# Sequence changes in a minibinder against a WYL domain-containing protein

The target was a WYL domain-containing protein from a termite gut metagenome.

Target sequence, possibly a single domain: MSKLLNRYIWLIDTISRAGSLTFEEINNKWRDSAQHYDDKDIPLRTFHDHREAIDELFDISIVCNKSNYQYSIKDNGIFKRNDVKKWLLETFSVSNMLRESENIKERIVVEDVPSAQAYLTDVIHAMRQNVKINILYHPYNGDKQSEIMVSPYFVKMHERRWYMYGKPDHRKDEMRTYALDRISRLTFLA

Starting binder: GKTEKELVIEELASIFGLNVEEEAKRRGVSYQQVLEEVKEGFKLAMHAPKDERRKVFNAFFAQQ

Folding the sequences together gives this model.
Amino acid sequence: MSKLLNRYIWLIDTISRAGSLTFEEINNKWRDSAQHYDDKDIPLRTFHDHREAIDELFDISIVCNKSNYQYSIKDNGIFKRNDVKKWLLETFSVSNMLRESENIKERIVVEDVPSAQAYLTDVIHAMRQNVKINILYHPYNGDKQSEIMVSPYFVKMHERRWYMYGKPDHRKDEMRTYALDRISRLTFLA
Amino acid sequence: GKTEKELVIEELASIFGLNVEEEAKRRGVSYQQVLEEVKEGFKLAMHAPKDERRKVFNAFFAQQ
């Protein structure tokens, strides 16, 4: 898929998930995205060209509130149907993080577990917002509890327990598995 | 050469199995005319239920 098409889909997804964002906030998220190239912000003129192209190609309007300069998706009925956004993301192969987020959310709403449900919801929220979390974790192997900064990637149920798969900051190139029932505290980081 | 926007439109068409250049040649119409038709057909397909989108796109082009 072309870089340009990927950026269009990324913009639609990013703005719709946030509700509204300023141009500066969009570029902050762009810098943190897997699609970011050449360590450059999206120029303002280019952003407006993208808004025009997205409207022309997908009939999706990214509009500006002139009171606070926040951009949002105009509600025109079509975009309200979650299947259009999901279909665009699935069809055009946007980053695995975005697709895994949406797929995992759908797969984890099937069964309620009261204590794990609270942390499960928080972990999914962090994945959707692309933010790190700080957890107080109690390993099963008897090691002492520790505070871990982790970037969550996906959640999976195995043998009736929920697990978060994420990369801890102290081992950034290593995917690790954390049982949600072994978390005693969770806070969001920026 | 082709613009990046034209390449995006070709990619949209390819989702439904349409090659823009081959369609233009087959019908004896301009490349740009087929690009405009792809944009219109793709929008129509997006308004359809997920399971009918390919049928809507293909029906649109069968009428062209």
């Amino acid at each position: 898929m072309s870089k340009l098409l990927n950026r269009y889909i990324w913009l639609i997804d990013t703005i719709s998930r946030a509700g509204s964002l300023t141009f500066e906030e969009i570029n902050n998220k762009w810098r943190d995205s897997a699609q970011h190239y050449d360590d450059k912000d999206i120029p303002l003129r280019t952003f407006h060209d993208h808004r025009e192209a997205i409207d022309e190609l997908f009939d999706i309007s990214i509009v500006c509130n002139k009171s606070n300069y926040q951009y949002s998706i105009k509600d025109n009925g079509i975009f309200k149907r979650n299947d259009v956004k999901k279909w665009l993301l699935e069809t055009f192969s946007v980053s695995n993080m975005l697709r895994e987020s949406e797929n995992i959310k759908e797969r984890i709403v099937v069964e309620d577990v009261p204590s794990a449900q609270a942390y499960l919801t928080d972990v999914i929220h962090a994945m959707r917002q692309n933010v790190k979390i700080n957890i107080l974790y109690h390993p099963y192997n008897g090691d002492k509890q520790s505070e871990i900064m982790v970037s969550p990637y996906f959640v999976k149920m195995h043998e009736r327990r929920w697990y978060m798969y994420g990369k801890p900051d102290h081992r950034k190139d290593e995917m690790r598995t954390y049982a949600l029932d072994r978390i005693s505290r969770l806070t969001f980081l920026a | 050469g082709k613009t990046e926007k034209e390449l995006v439109i070709e990619e949209l068409a390819s989702i439904f199995g349409l090659n823009v250049e081959e369609e233009a040649k087959r019908r004896g119409v301009s490349y740009q005319q087929v690009l405009e038709e792809v944009k219109e057909g793709f929008k129509l397909a997006m308004h359809a239920p997920k399971d009918e989108r390919r049928k809507v796109f293909n029906a649109f082009f069968a009428q062209q």

All structures and binding effects described here were computed, and none has been tested by experiment.

## 1. E11L + F42Y

Binder Glu11, in helix 1, contacted target Met1 and Leu5 and hydrogen-bonded to the Ser2 backbone. Binder Phe42, in helix 3, lay against target Phe58, Trp87 and Phe92. Predicted affinity decreased sharply from that of the starting design. No reliable binding arrangement emerged, so neither change could be singled out.

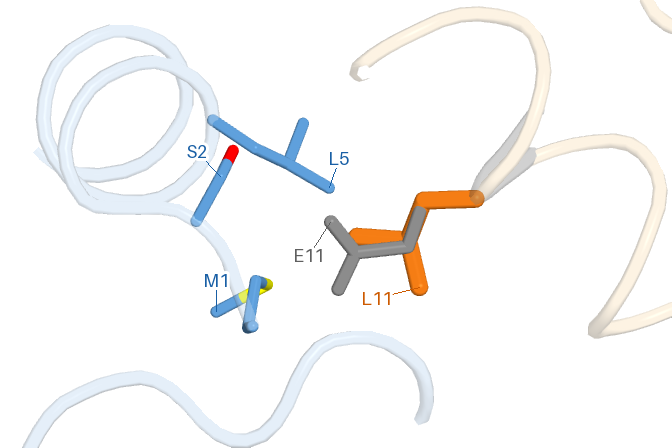
E11L overlaid on the earlier pose, with the old side chain gray, the new one orange and target Met1, Ser2 and Leu5 blue. Only one of the repeated predictions is pictured each time, with dashes for its possible hydrogen bonds; some don't hold up in repeat predictions, and the text doesn't count them.

## 2. R53M

In helix 4, binder Arg53 formed a salt bridge with target Asp83 and rested on Trp87. The variant was a poorer predicted binder. Methionine kept the tryptophan contact but lost the salt bridge, while binder His47 gained a hydrogen bond to target Asp59. A positive charge therefore seemed useful at position 53.

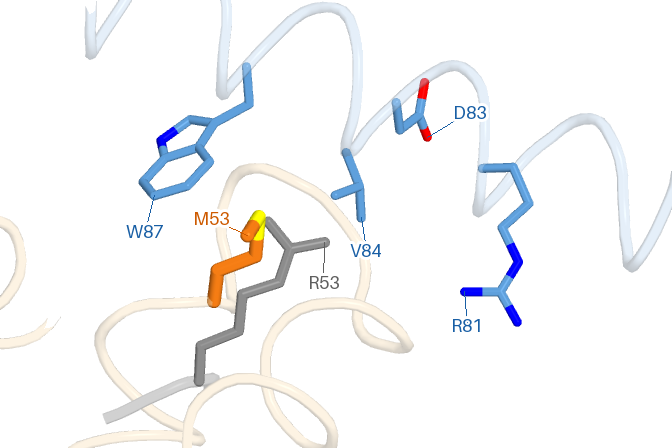
R53M beside target Arg81, Asp83, Val84 and Trp87.

## 3. I15W + F42W

Binder Ile15 touched target Thr91 and Phe92, adjoining the aromatic patch under binder Phe42. With both enlarged, predicted affinity decreased. The binder shifted, and its Trp15 kept both partners while its Trp42 lost target Phe92. The larger rings may have fitted this surface less well.

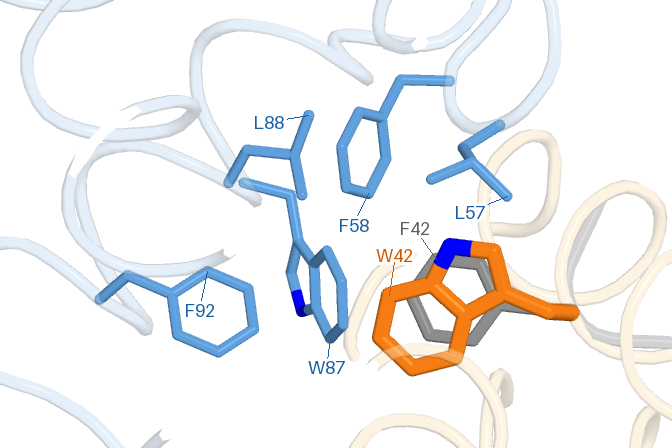
F42W in the new pose, with target Leu57, Phe58, Trp87, Leu88 and Phe92.

## 4. E11V + I15M

This round replaced binder Glu11, at the target's N-terminus, and binder Ile15, against target Thr91 and Phe92. The result was a much poorer predicted binder, which could not be placed with confidence. Like leucine in round 1, valine cannot make glutamate's side-chain hydrogen bond, a possible shared cause that neither round isolated.

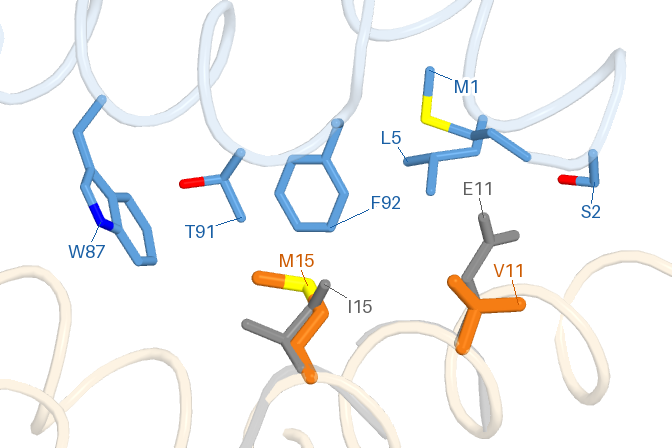
E11V + I15M on the earlier pose, with target Met1, Ser2, Leu5, Trp87, Thr91 and Phe92.

## 5. K43N + H47Y

Binder Lys43 hydrogen-bonded to the backbone of target Glu56 and touched Asp59. One helical turn away, binder His47 met target Ile78. A large decrease in predicted affinity followed, and the model gave no dependable complex. Asparagine may have been too short to reach the backbone, although the tyrosine could also have contributed.

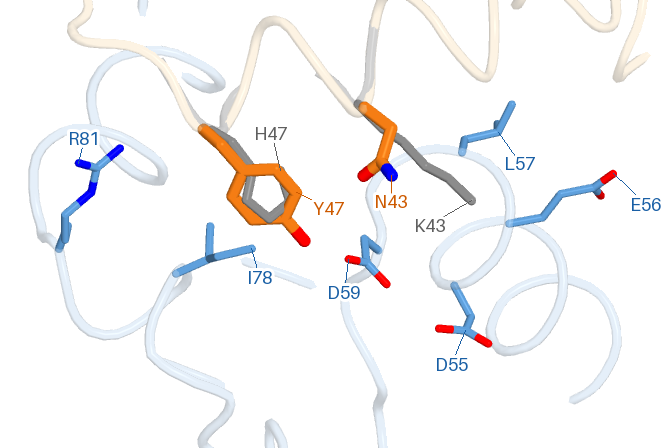
K43N + H47Y on the earlier pose, near target Glu56, Asp59 and Ile78.

## 6. F16M + K39P

Binder Phe16 contacted target Trp87, while binder Lys39 lay along target Glu56 and Leu57, forming a salt bridge with the former. Predicted affinity decreased steeply, and the binder's placement became uncertain. Proline removed the charge and probably disturbed helix 3, since it lacks a backbone amide hydrogen.

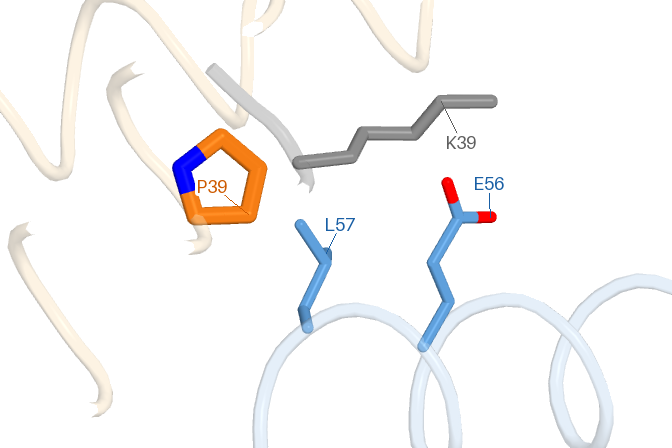
K39P beside target Glu56 and Leu57.

## 7. F42L + A48E

Binder Phe42 covered the target's aromatic patch, whereas binder Ala48, in a loop, had no consistent partner. This pair gave a poorer predicted binder. In a shifted pose, Leu42 only grazed target Leu57, and Glu48 scarcely reached target Asn82. Loss of aromatic packing was a plausible cause.

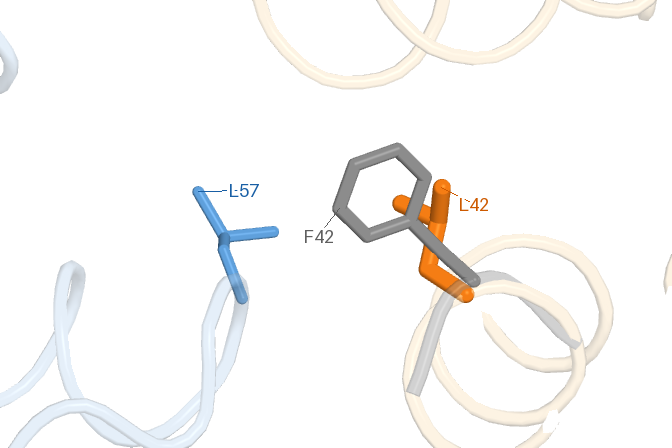
F42L in the new pose, with target Leu57.

## 8. I9V + R53Y

Binder Ile9 sat against target Leu57, and binder Arg53 engaged target Asp83 and Trp87. Predicted affinity decreased. The shorter Val9 hardly reached its partner, and Tyr53 contacted target Val84 and Trp87 without a salt bridge. Binder Phe16 and Phe42 both lost target Trp87, suggesting that gains elsewhere did not offset weaker central packing and the missing charge.

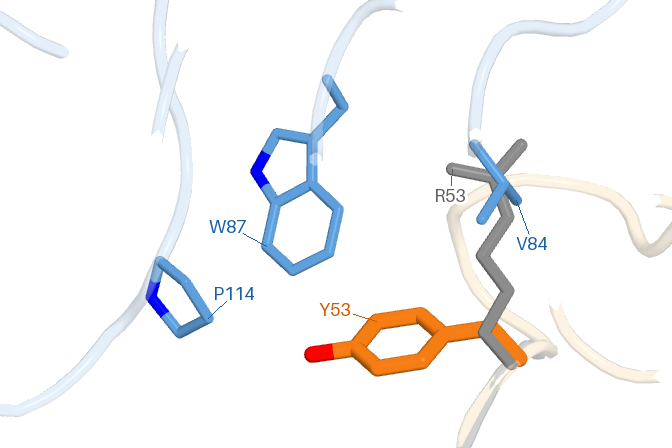
R53Y in the new pose, with target Val84, Trp87 and Pro114.

## 9. R53K

The current lead was still the starting design, whose Arg53 paired with target Asp83 and lay on Trp87. With lysine there, predicted affinity increased greatly, and the change was carried forward. Lys53 kept the tryptophan contact without the salt bridge, showing that this bridge was dispensable in the model. The binder shifted: its His47 left target Ile78, and its Met46 gained target Val84, Trp87 and Leu88. A smaller cationic group may have let helix 3 settle onto this hydrophobic surface.

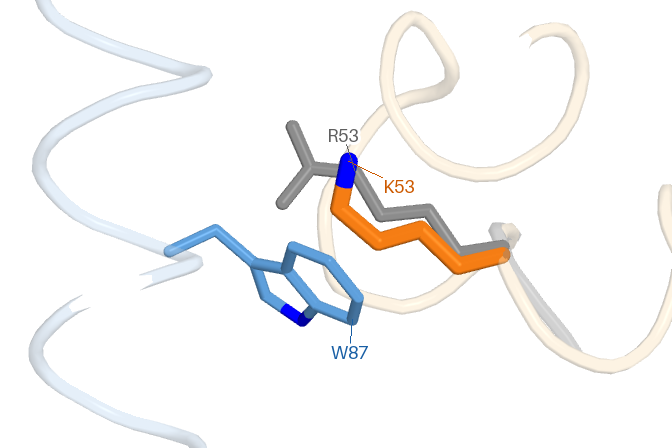
R53K in the new pose, with target Trp87.

## 10. K43W + K50L

Binder Lys43 engaged the target's Glu56 backbone and Asp59, and binder Lys50 formed a salt bridge with target Glu90. The variant was a far poorer predicted binder than the current lead. After a shift, Trp43 touched only target Asp59, while Leu50 met target Lys86 and Trp87. Nonpolar contact apparently could not replace the two lysines' polar interactions near acidic residues.

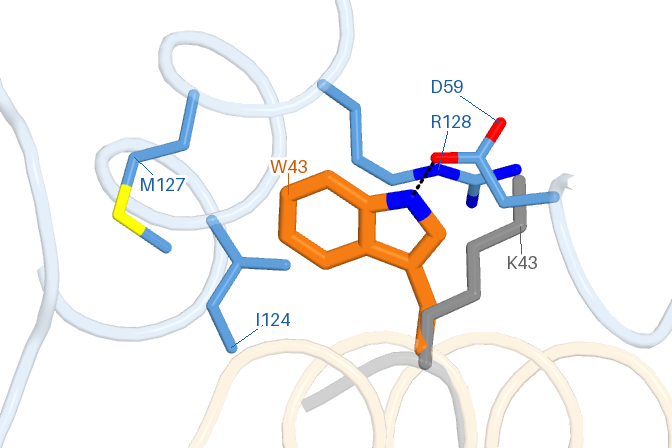
K43W in the new pose, with target Asp59, Ile124, Met127 and Arg128.

## 11. E11Q + F42W

In the current lead, Glu11 hydrogen-bonded to target Ser2 and touched Met1 and Leu5, while binder Phe42 contacted target Phe58, Trp87 and Leu88. Predicted affinity decreased markedly. Gln11 lost the hydrogen bonds, and Trp42 exchanged target Trp87 for Phe92 as the binder moved. A neutral amide may accept those bonds less well than a carboxylate, but its effect was not isolated.

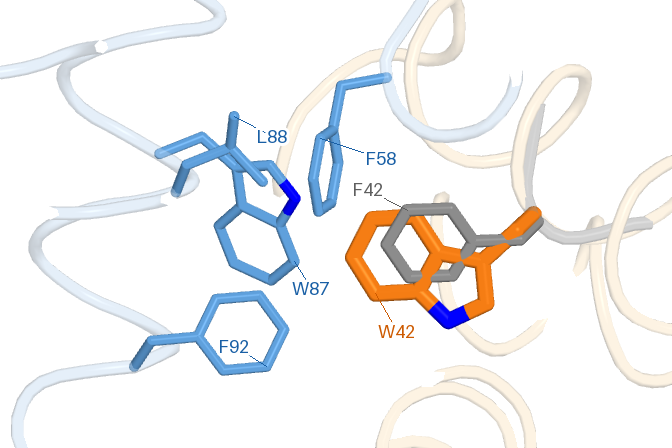
F42W in the new pose, with target Phe58, Trp87, Leu88 and Phe92.

## 12. F42W

Binder Phe42, against target Phe58, Trp87 and Leu88, was next replaced alone. This produced a much poorer predicted binder. The pose moved, and binder Trp42 and Met46 both lost target Leu88. The bulkier indole probably prevented close seating of helix 3, and could have accounted for much of the previous round's result.

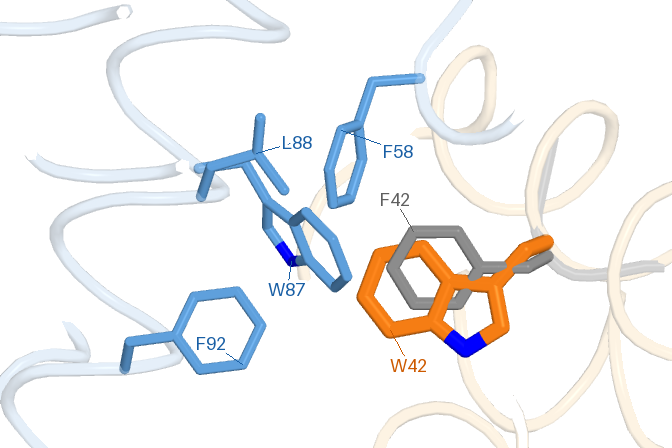
F42W alone in the new pose, among target Phe58, Trp87, Leu88 and Phe92.

## 13. E4K + V8E

Binder Glu4 brushed target Leu4, and binder Val8 nestled against target Leu4 and Leu5. Predicted affinity decreased strongly, with no trustworthy pose. Pressing a carboxylate against two leucines was a likely penalty, although the charge reversal at position 4 may have added to it.

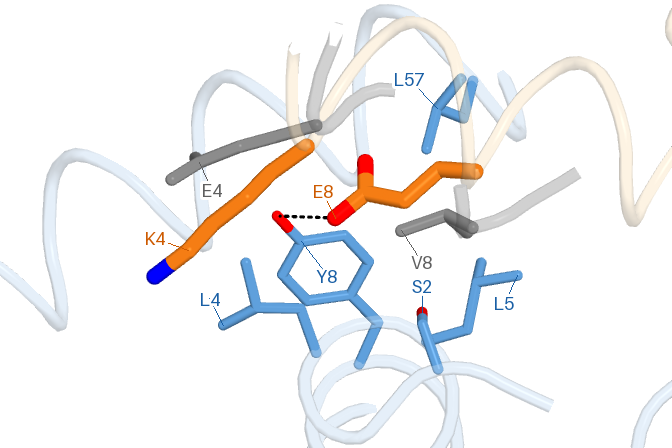
E4K + V8E with target Ser2, Leu4, Leu5, Tyr8 and Leu57.

## 14. E4N + P49K

Binder Glu4 made marginal contact with target Leu4, and the binder's loop residue Pro49 had no stable partner. The variant was a poorer predicted binder. Asn4 packed against target Leu4 and Lys49 remained free, but the pose shifted, separating binder Leu12 from target Phe92 and binder Met46 from target Leu88. Removing proline may have loosened the loop between helices 3 and 4.

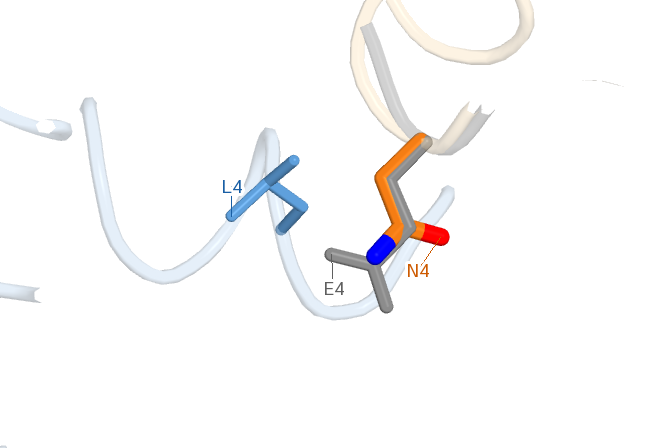
E4N in the new pose, with target Leu4.

## 15. G1S + M46I

Binder Gly1 made no persistent contact, whereas binder Met46 lay among target Phe58, Val84, Trp87 and Leu88. Predicted affinity increased, and both changes joined R53K in the current lead. Ser1 stayed off the interface, and Ile46 kept all those partners except Leu88. With a shift, binder Ile15 traded target Thr91 for Trp87, binder His47 reached target Asp59, and binder Leu12 lost target Phe92. The less flexible isoleucine might have helped, but it was not tested alone, and the contacts offered no clear explanation.

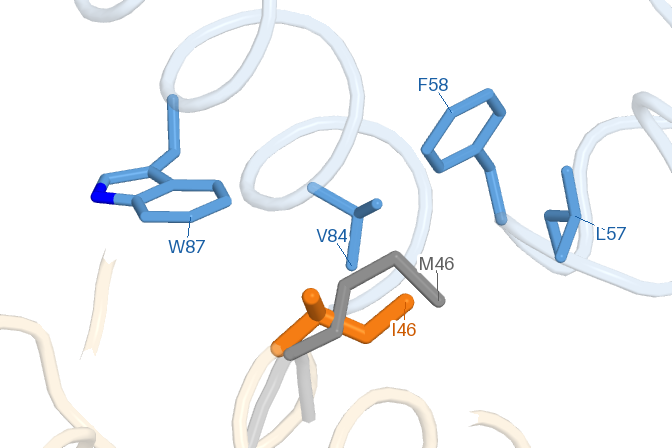
M46I in the new pose, with target Leu57, Phe58, Val84 and Trp87.

## 16. K39Y + K53R

Binder Lys39 formed a salt bridge with target Glu56 and touched Leu57, while binder Lys53 rested on target Trp87. Predicted affinity decreased sharply. In a shifted pose, Tyr39 hydrogen-bonded to the backbones of target Glu56 and Leu57, and Arg53 added a salt bridge to target Glu90. These bonds apparently did not compensate for losing the charge pair at position 39, restoring arginine, or both.

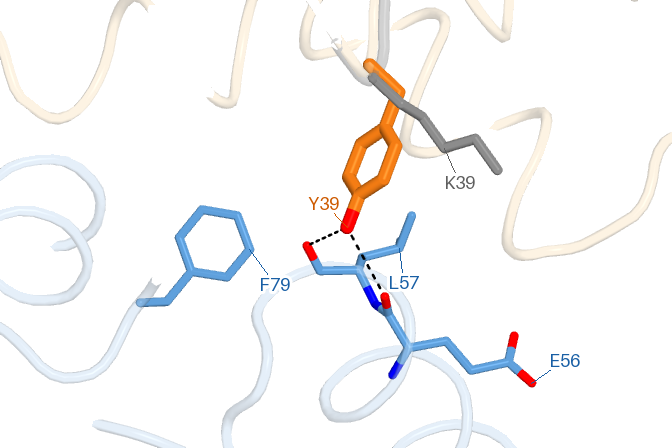
K39Y in the new pose, with target Glu56, Leu57 and Phe79.

## What the predictions favored

The best design, a far better predicted binder than the start, carried G1S + M46I + R53K and had a confidently modeled interface.

Final binder: SKTEKELVIEELASIFGLNVEEEAKRRGVSYQQVLEEVKEGFKLAIHAPKDEKRKVFNAFFAQQ

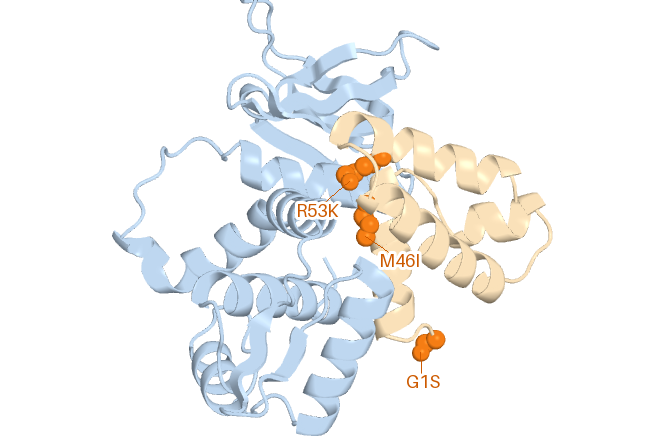
The final complex, with the target pale blue, the binder pale orange and side chains that differ from the start as orange spheres.

The predictions favored a closely fitted hydrophobic center. Binder Val8 and Leu12 covered target Leu4, Leu5, Tyr8, Leu57 and Phe58, while binder Ile15, Phe16, Phe42 and Ile46 surrounded target Trp87. Phenylalanine fared best at position 42, and lysine outperformed arginine and methionine at position 53. Around this center, the preferred designs kept binder Glu11 at the target's Ser2 backbone, and binder Lys39 and Lys43 beside target Glu56 and Asp59.

The predictions argued most directly against tryptophan at binder position 42 and methionine at 53. Paired changes also suggested avoiding leucine at 42, a charge at 8, proline within helix 3, and the loss of Glu11, Lys39 or Lys43.